The starting design is a nanobody (VHH) modelled against a mostly helical face of nicotinamide-nucleotide amidohydrolase PncC from Gammaproteobacteria.

Target sequence: MSFKQEMTLTAGSVSQLLLRKNWQLVTAESCTGGLIGAVCTDLSGSSAWFFGGVISYANEAKERGLGVNPDTLKTYGAVSEQTVEQMCAGALRLGGDVAIAVSGVAGPSGGTQDKPVGCVYIGWQVKGKSPQVQRFQFAGNREAIREATVLAALDGLIERLTADEK

Starting nanobody: EVQLLESGGGLVQPGGSLRLSCAASGFTFEYYAMSWVRQAPGKGPEWVSGISGIDGETYYADSVKGRFTISRDNSKNTLYLQMNSLRAEDTAVYYCARIHIALVAPGTHYRGQGTLVTVSS

In silico complex, binder last:
Amino acid sequence: MSFKQEMTLTAGSVSQLLLRKNWQLVTAESCTGGLIGAVCTDLSGSSAWFFGGVISYANEAKERGLGVNPDTLKTYGAVSEQTVEQMCAGALRLGGDVAIAVSGVAGPSGGTQDKPVGCVYIGWQVKGKSPQVQRFQFAGNREAIREATVLAALDGLIERLTADEK
Amino acid sequence: EVQLLESGGGLVQPGGSLRLSCAASGFTFEYYAMSWVRQAPGKGPEWVSGISGIDGETYYADSVKGRFTISRDNSKNTLYLQMNSLRAEDTAVYYCARIHIALVAPGTHYRGQGTLVTVSS
Repeated sequence: MSFKQEMTLTAGSVSQLLLRKNWQLVTAESCTGGLIGAVCTDLSGSSAWFFGGVISYANEAKERGLGVNPDTLKTYGAVSEQTVEQMCAGALRLGGDVAIAVSGVAGPSGGTQDKPVGCVYIGWQVKGKSPQVQRFQFAGNREAIREATVLAALDGLIERLTADEK
Repeated sequence: EVQLLESGGGLVQPGGSLRLSCAASGFTFEYYAMSWVRQAPGKGPEWVSGISGIDGETYYADSVKGRFTISRDNSKNTLYLQMNSLRAEDTAVYYCARIHIALVAPGTHYRGQGTLVTVSS
């Protein structure tokens, strides 16, 4: 079953939050392949709050497109807290006010014991502030893992941008 | 921590009505889209209805359009599902969810324990 309705609903909530702040979202996507951007831009009027992003699927794309350090990729791998932090910083150099970065193992192959299929790191960073990263372990097939990543990224953005309002 | 508690389920005859409630805590409720998801015996989860956060726009599965109404009261951190013209196929456990339960990793709870709705003569 596709979670398109839930992705649309969550993106709608993000849009209203960012419009209230007069902020733009920038993305750095690996395992989602651009799906975060697609979900965001499926909403009419998204140009007011969605800046753009980089799809950095290969390691060279992370290095050249987002400025991820080759030593970081060698030491920690593409699916790591360290890589996702640098992806956020790279996205923010492109533009926008807040970044989402995602890197993970969508499967069905490519998993390891340390980073099995469904292992995804998601990062959030507000311009001028330290990044925050969270590791997730999602269940399901490749489509489910990619969609769960979109949902968790957008949900986590709401959480982090509204934490001070509690 | 995120907590969601559903109530209002029960046994009802075909054509009857029920109103489900979901009490939410542990997050800033008004900013989050919320959904009702149901699971009939022996079947996978089915998304029923959703409502966006700030602007409150509503969405429905085709199987429930015109019969079910989702709403929220942000001042009470409560989500509702008004179910009218109930049919036997609406029999399921109904869950209130921030994210669809099939996608949530083990040990994270973005849904409640559910409330049983049984539609039978």

Numbering is sequential along each chain, with no antibody scheme applied. In CDR1, Y31 and Y32 lie against target L17, I158, E159 and their neighbors, while A33 sits on target L9. CDR2 meets the target helix running from L9 to R20. In CDR3, R98 pairs with target D155 and E159, I99 rests on target L151, and H100 reaches target E6. All structures and outcomes here are computational, predicted rather than measured in an experiment.

Trial 1, Y32→F, is favored by the calculation. This CDR1 ring gives up its hydrogen bonds to target E159 but still lies against target D155, I158 and E159, suggesting that the ring matters more than the hydroxyl. Binder G26 and T28 also gain hydrogen bonds near the target's C-terminus. This design becomes the incumbent, the best so far, on which the next trial is built and judged.

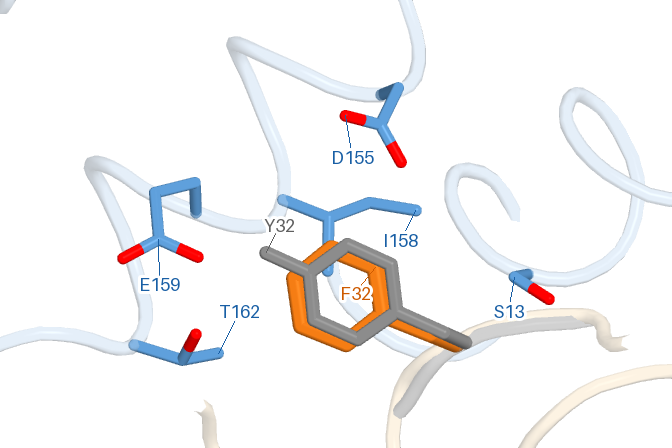
Y32→F near target D155, I158 and E159, with the old side chain in gray, the new one in orange and target residues in blue. The close-ups each come from a single predicted structure, whose polar contacts are dashed; the text follows the consensus of the predictions, so the two can differ.

Trial 2, G50→R, comes out level with the incumbent. In CDR2, glycine only grazes target L9, whereas arginine reaches target M1 and L9 and forms a salt bridge with target E6. However, the pose shifts, taking binder A33 off target L9 and binder W47 off target Q5. Gains and losses may cancel, and G50 stays.

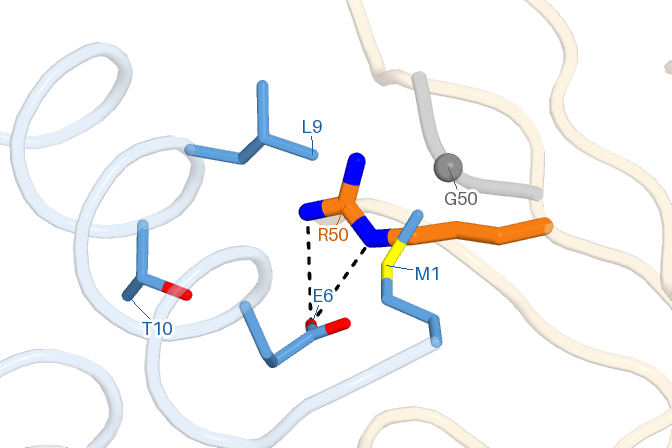
G50→R with target M1, E6, L9 and T10.

In trial 3, the calculation disfavors Y31→R. Tyrosine rests on target L17, T162 and E165 and hydrogen-bonds to E165. Arginine forms a salt bridge with that glutamate and a hydrogen bond to target T162, but brings positive charge close to target R20, which also loses contact with binder I54. Repulsion plausibly outweighs the new pairing.

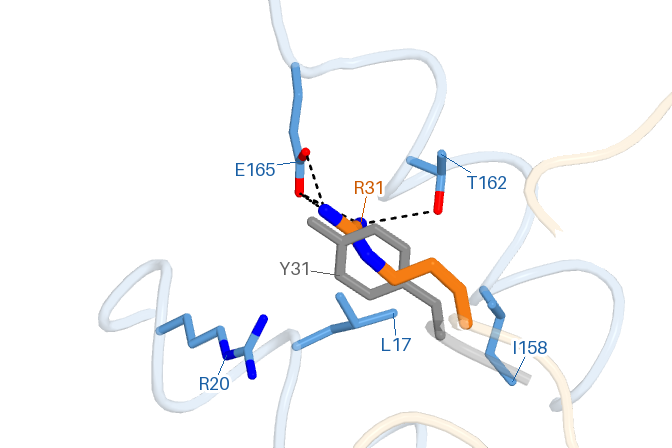
Y31→R among target L17, R20, T162 and E165.

Trial 4, H100→F, is favored. Histidine touches target M1, F3 and E6, bonding to E6 through both backbone and side chain. Phenylalanine retains just the backbone bond and the M1 contact. A nonpolar ring may suit the target methionine better, though the contacts alone do not explain the gain. F100 joins the incumbent.

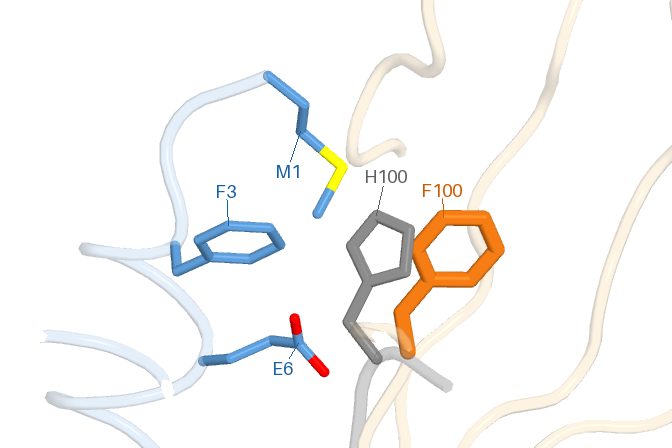
H100→F beside target M1, F3 and E6.

Trial 5 makes T28→A + G53→S, and the calculation favors the pair. In CDR1, T28 only skims target T162 and K166, while alanine settles against target E165. In CDR2, the hydrogen bond to target S13 passes from the glycine backbone to the serine side chain, and neighboring I54 loses target L17. Neither mutation is tested alone, so the credit cannot be divided. Both carry forward.

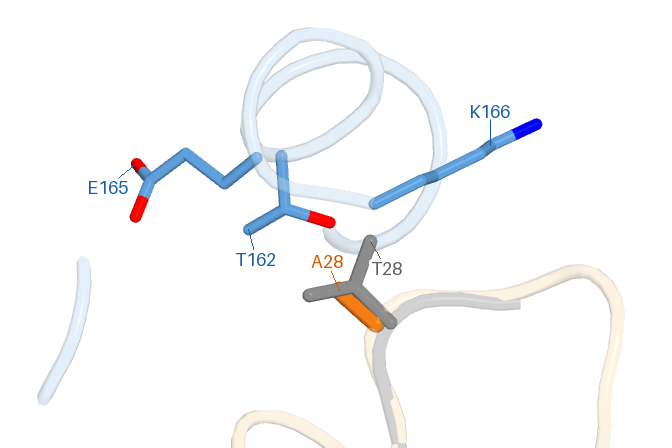
T28→A with target T162, E165 and K166.

Trial 6, I99→L, is disfavored. Both isomers contact target L151 and D155, so the local contacts give no clear reason, although framework P45 loses target M1. Isoleucine's branch near the backbone may fit this helix surface better or help shape CDR3.

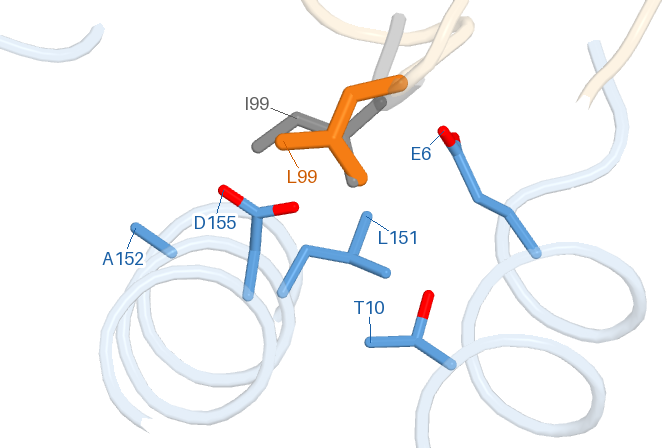
I99→L near target L151, A152 and D155.

Trial 7, I99→Y, is strongly disfavored. Tyrosine abandons the packing against target L151 and D155 and merely brushes target E6, while binder I101 comes off target F138. The large ring probably cannot fit where isoleucine sits, and I99 remains.

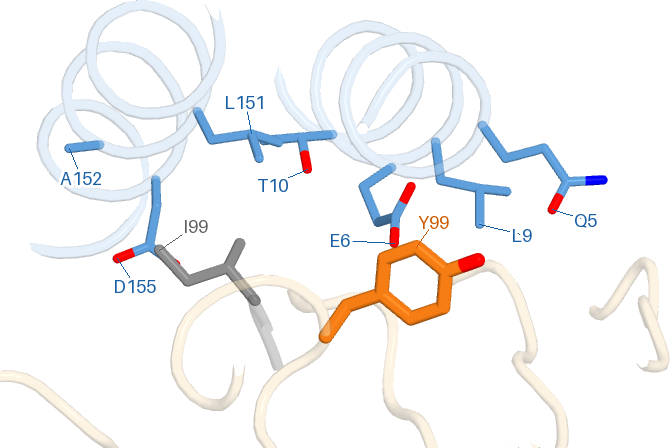
I99→Y with target E6, T10, L151 and D155.

The mutation in trial 8, F100→M, is disfavored by the calculation. Methionine keeps the contact with target M1 and the backbone bond to target E6, and adds packing against target F3 and E6. Histidine also makes those extra contacts and also trails phenylalanine, so touching more residues does not account for the preference here.

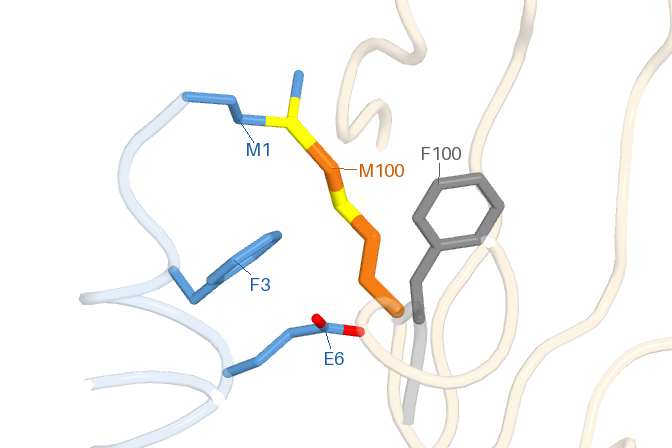
F100→M beside target M1, F3 and E6.

In trial 9, V104→F is disfavored. This CDR3 valine lies on F138 in a target strand, whereas phenylalanine makes only a glancing contact with target Q137. Binder I101 also leaves target F138, and binder A105 moves onto it. The added bulk seems to rearrange the loop's packing.

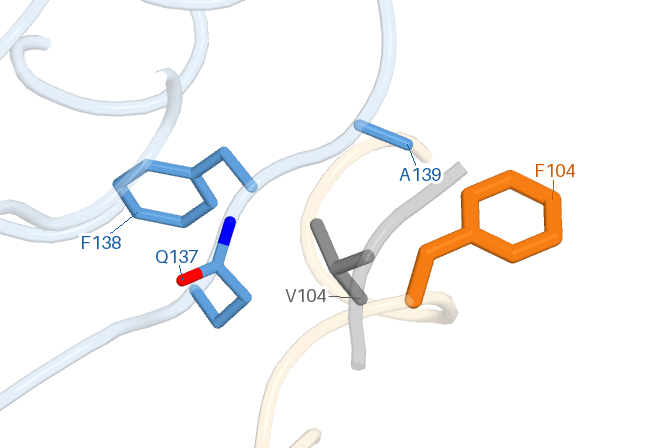
V104→F near target Q137, F138 and A139.

Trial 10 is R98→G, which the calculation strongly disfavors. The salt bridges to target D155 and E159 vanish and the nanobody shifts. Binder I99 loses target L151, and binder F100 loses both target M1 and its backbone bond to target E6. Arginine appears to anchor CDR3 on this acidic patch, though glycine's flexibility could add to the damage.

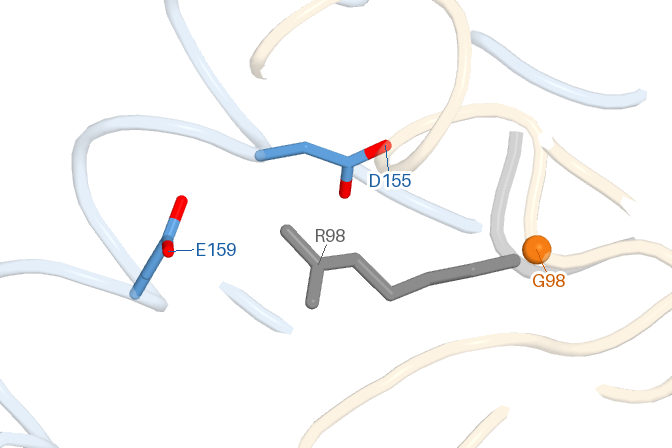
R98→G with target D155 and E159.

Trial 11, L103→F, makes no appreciable difference. In the incumbent, this CDR3 leucine rests against target A139, and their backbones share a hydrogen bond. Phenylalanine only skirts target Q137 and A139, so that interaction may contribute little. L103 is retained.

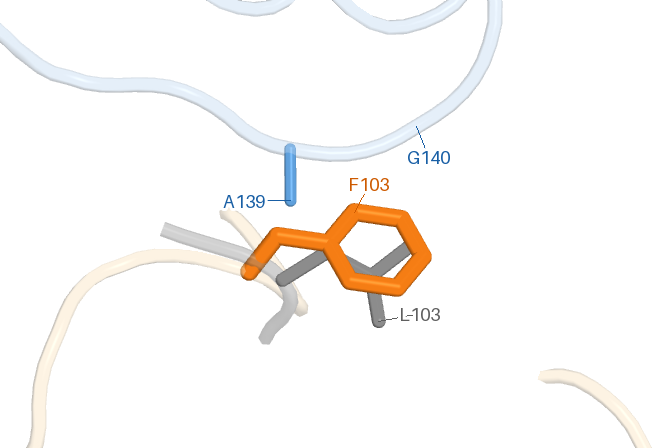
L103→F beside target A139 and G140.

In trial 12, I101→F is disfavored by the calculation. This CDR3 isoleucine spans target F138 and A148, between a strand and a helix, while phenylalanine finds no lasting partner. Losing that hydrophobic packing is the likely cost.

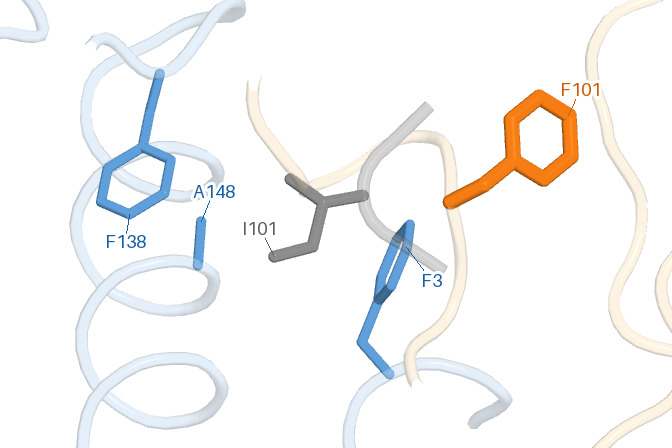
I101→F near target F3, F138 and A148.

Trial 13, Y110→V, is disfavored. The tyrosine, at the end of CDR3, scarcely reaches target D155, and valine makes no consistent target contact. So small a change hardly explains the result, and the ring may instead support the nanobody's own loop.

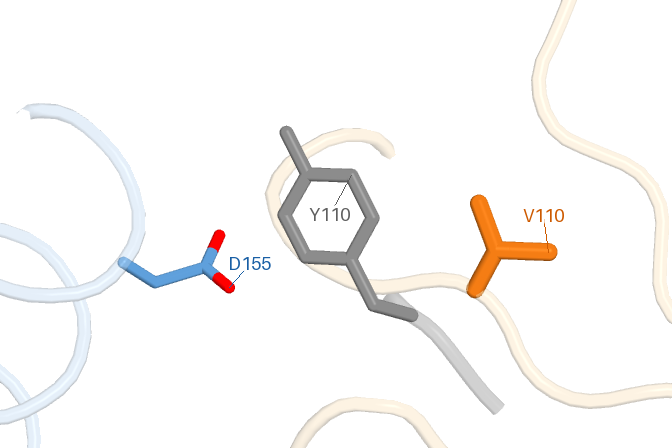
Y110→V with target D155.

Trial 14, F32→M, is strongly disfavored by the calculation. Methionine holds on to target I158 but loses target E159. Over in CDR3, I99 slips off target L151 and I101 off target F138. A rigid ring at binder position 32 may brace the interface in a way that a flexible chain cannot.

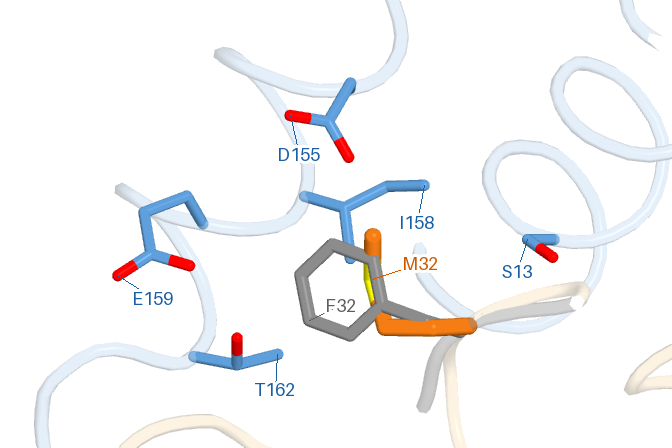
F32→M among target D155, I158, E159 and T162.

In trial 15, T108→V is neutral. This CDR3 threonine has no stable target contact, and valine just grazes target Q134, consistent with a position at the edge of the interface. The incumbent keeps T108.

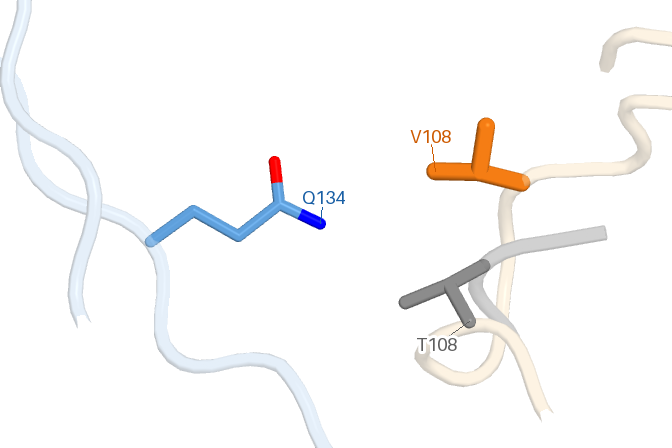
T108→V near target Q134, with the old binder laid onto the new pose.

Trial 16 brings A33→Y, and the calculation strongly disfavors it. Alanine sits on target L9 while its backbone hydrogen-bonds to target S13. Tyrosine keeps target L9 and adds target E6, but the backbone bond is gone. Its bulk probably keeps CDR1 from seating closely on the helix.

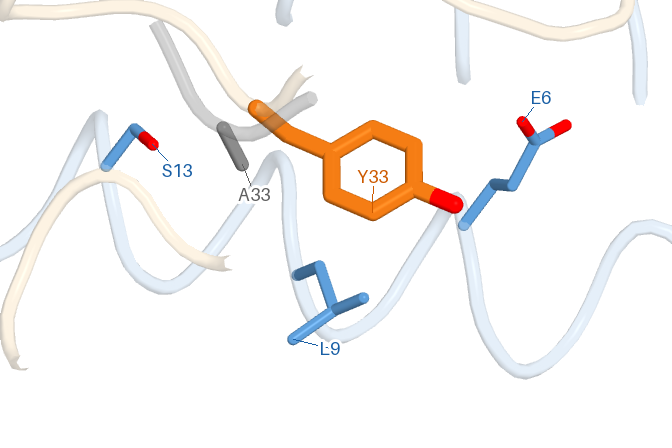
A33→Y with target E6, L9 and S13.

Trial 17, L103→Y + T108→D, is neither favored nor disfavored. Tyrosine trades leucine's packing and backbone bond with target A139 for a faint touch, and aspartate, like threonine, stays clear of the target. This fits the earlier tolerance at both positions, although the pair could mask offsetting effects. Neither mutation is kept.

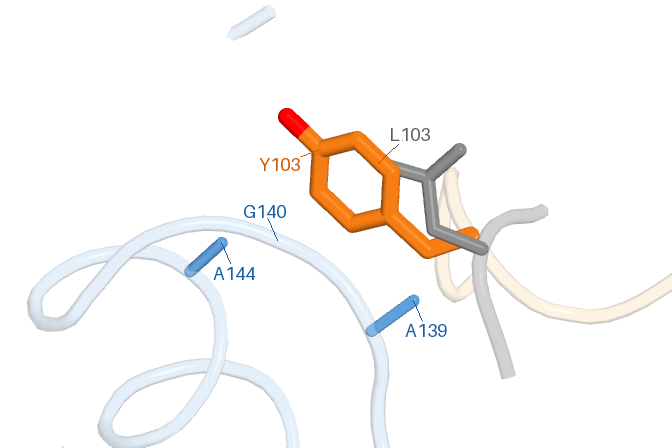
L103→Y near target A139, G140 and A144.

The best design overall is the incumbent from trial 5, carrying T28→A + Y32→F + G53→S + H100→F. The calculation strongly favors it over the start and predicts its interface with confidence.

Final nanobody: EVQLLESGGGLVQPGGSLRLSCAASGFAFEYFAMSWVRQAPGKGPEWVSGISSIDGETYYADSVKGRFTISRDNSKNTLYLQMNSLRAEDTAVYYCARIFIALVAPGTHYRGQGTLVTVSS

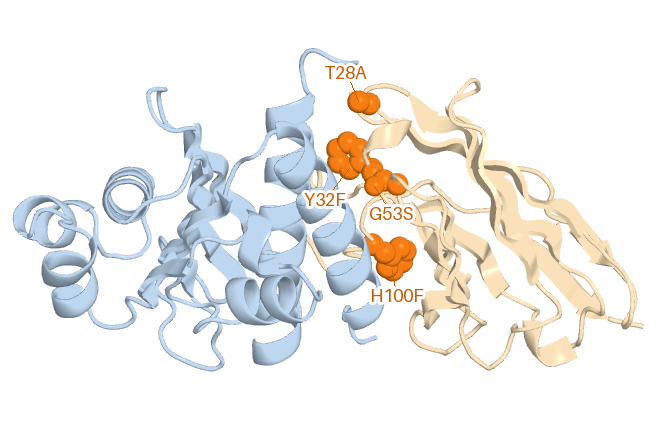
The whole final complex, with the target in pale blue, the binder in pale orange and side chains that differ from the start as orange spheres.

Against this target, the predictions favor a binder with arginine at 98 facing the target's acidic D155 and E159. Beyond it, they favor β-branched hydrophobic side chains: I99 on target L151, I101 on target F138 and A148, and V104 on target F138. Phenylalanine is the preferred residue among those tried at binder positions 32 and 100. CDR1 also does better with tyrosine at 31 and a small alanine at 33, whose backbone can reach target S13. Binder A28 and S53 are supported as a pair, and Y110 is worth keeping despite its marginal contact, while positions 50, 103 and 108 tolerate the changes tried.

The predictions argue against removing the binder's R98, putting positive charge at 31 beside target R20, or replacing the rings at 32 and 100 with methionine. They also disfavor aromatic bulk at binder positions 33, 99, 101 and 104, and at 99 even leucine falls short of isoleucine.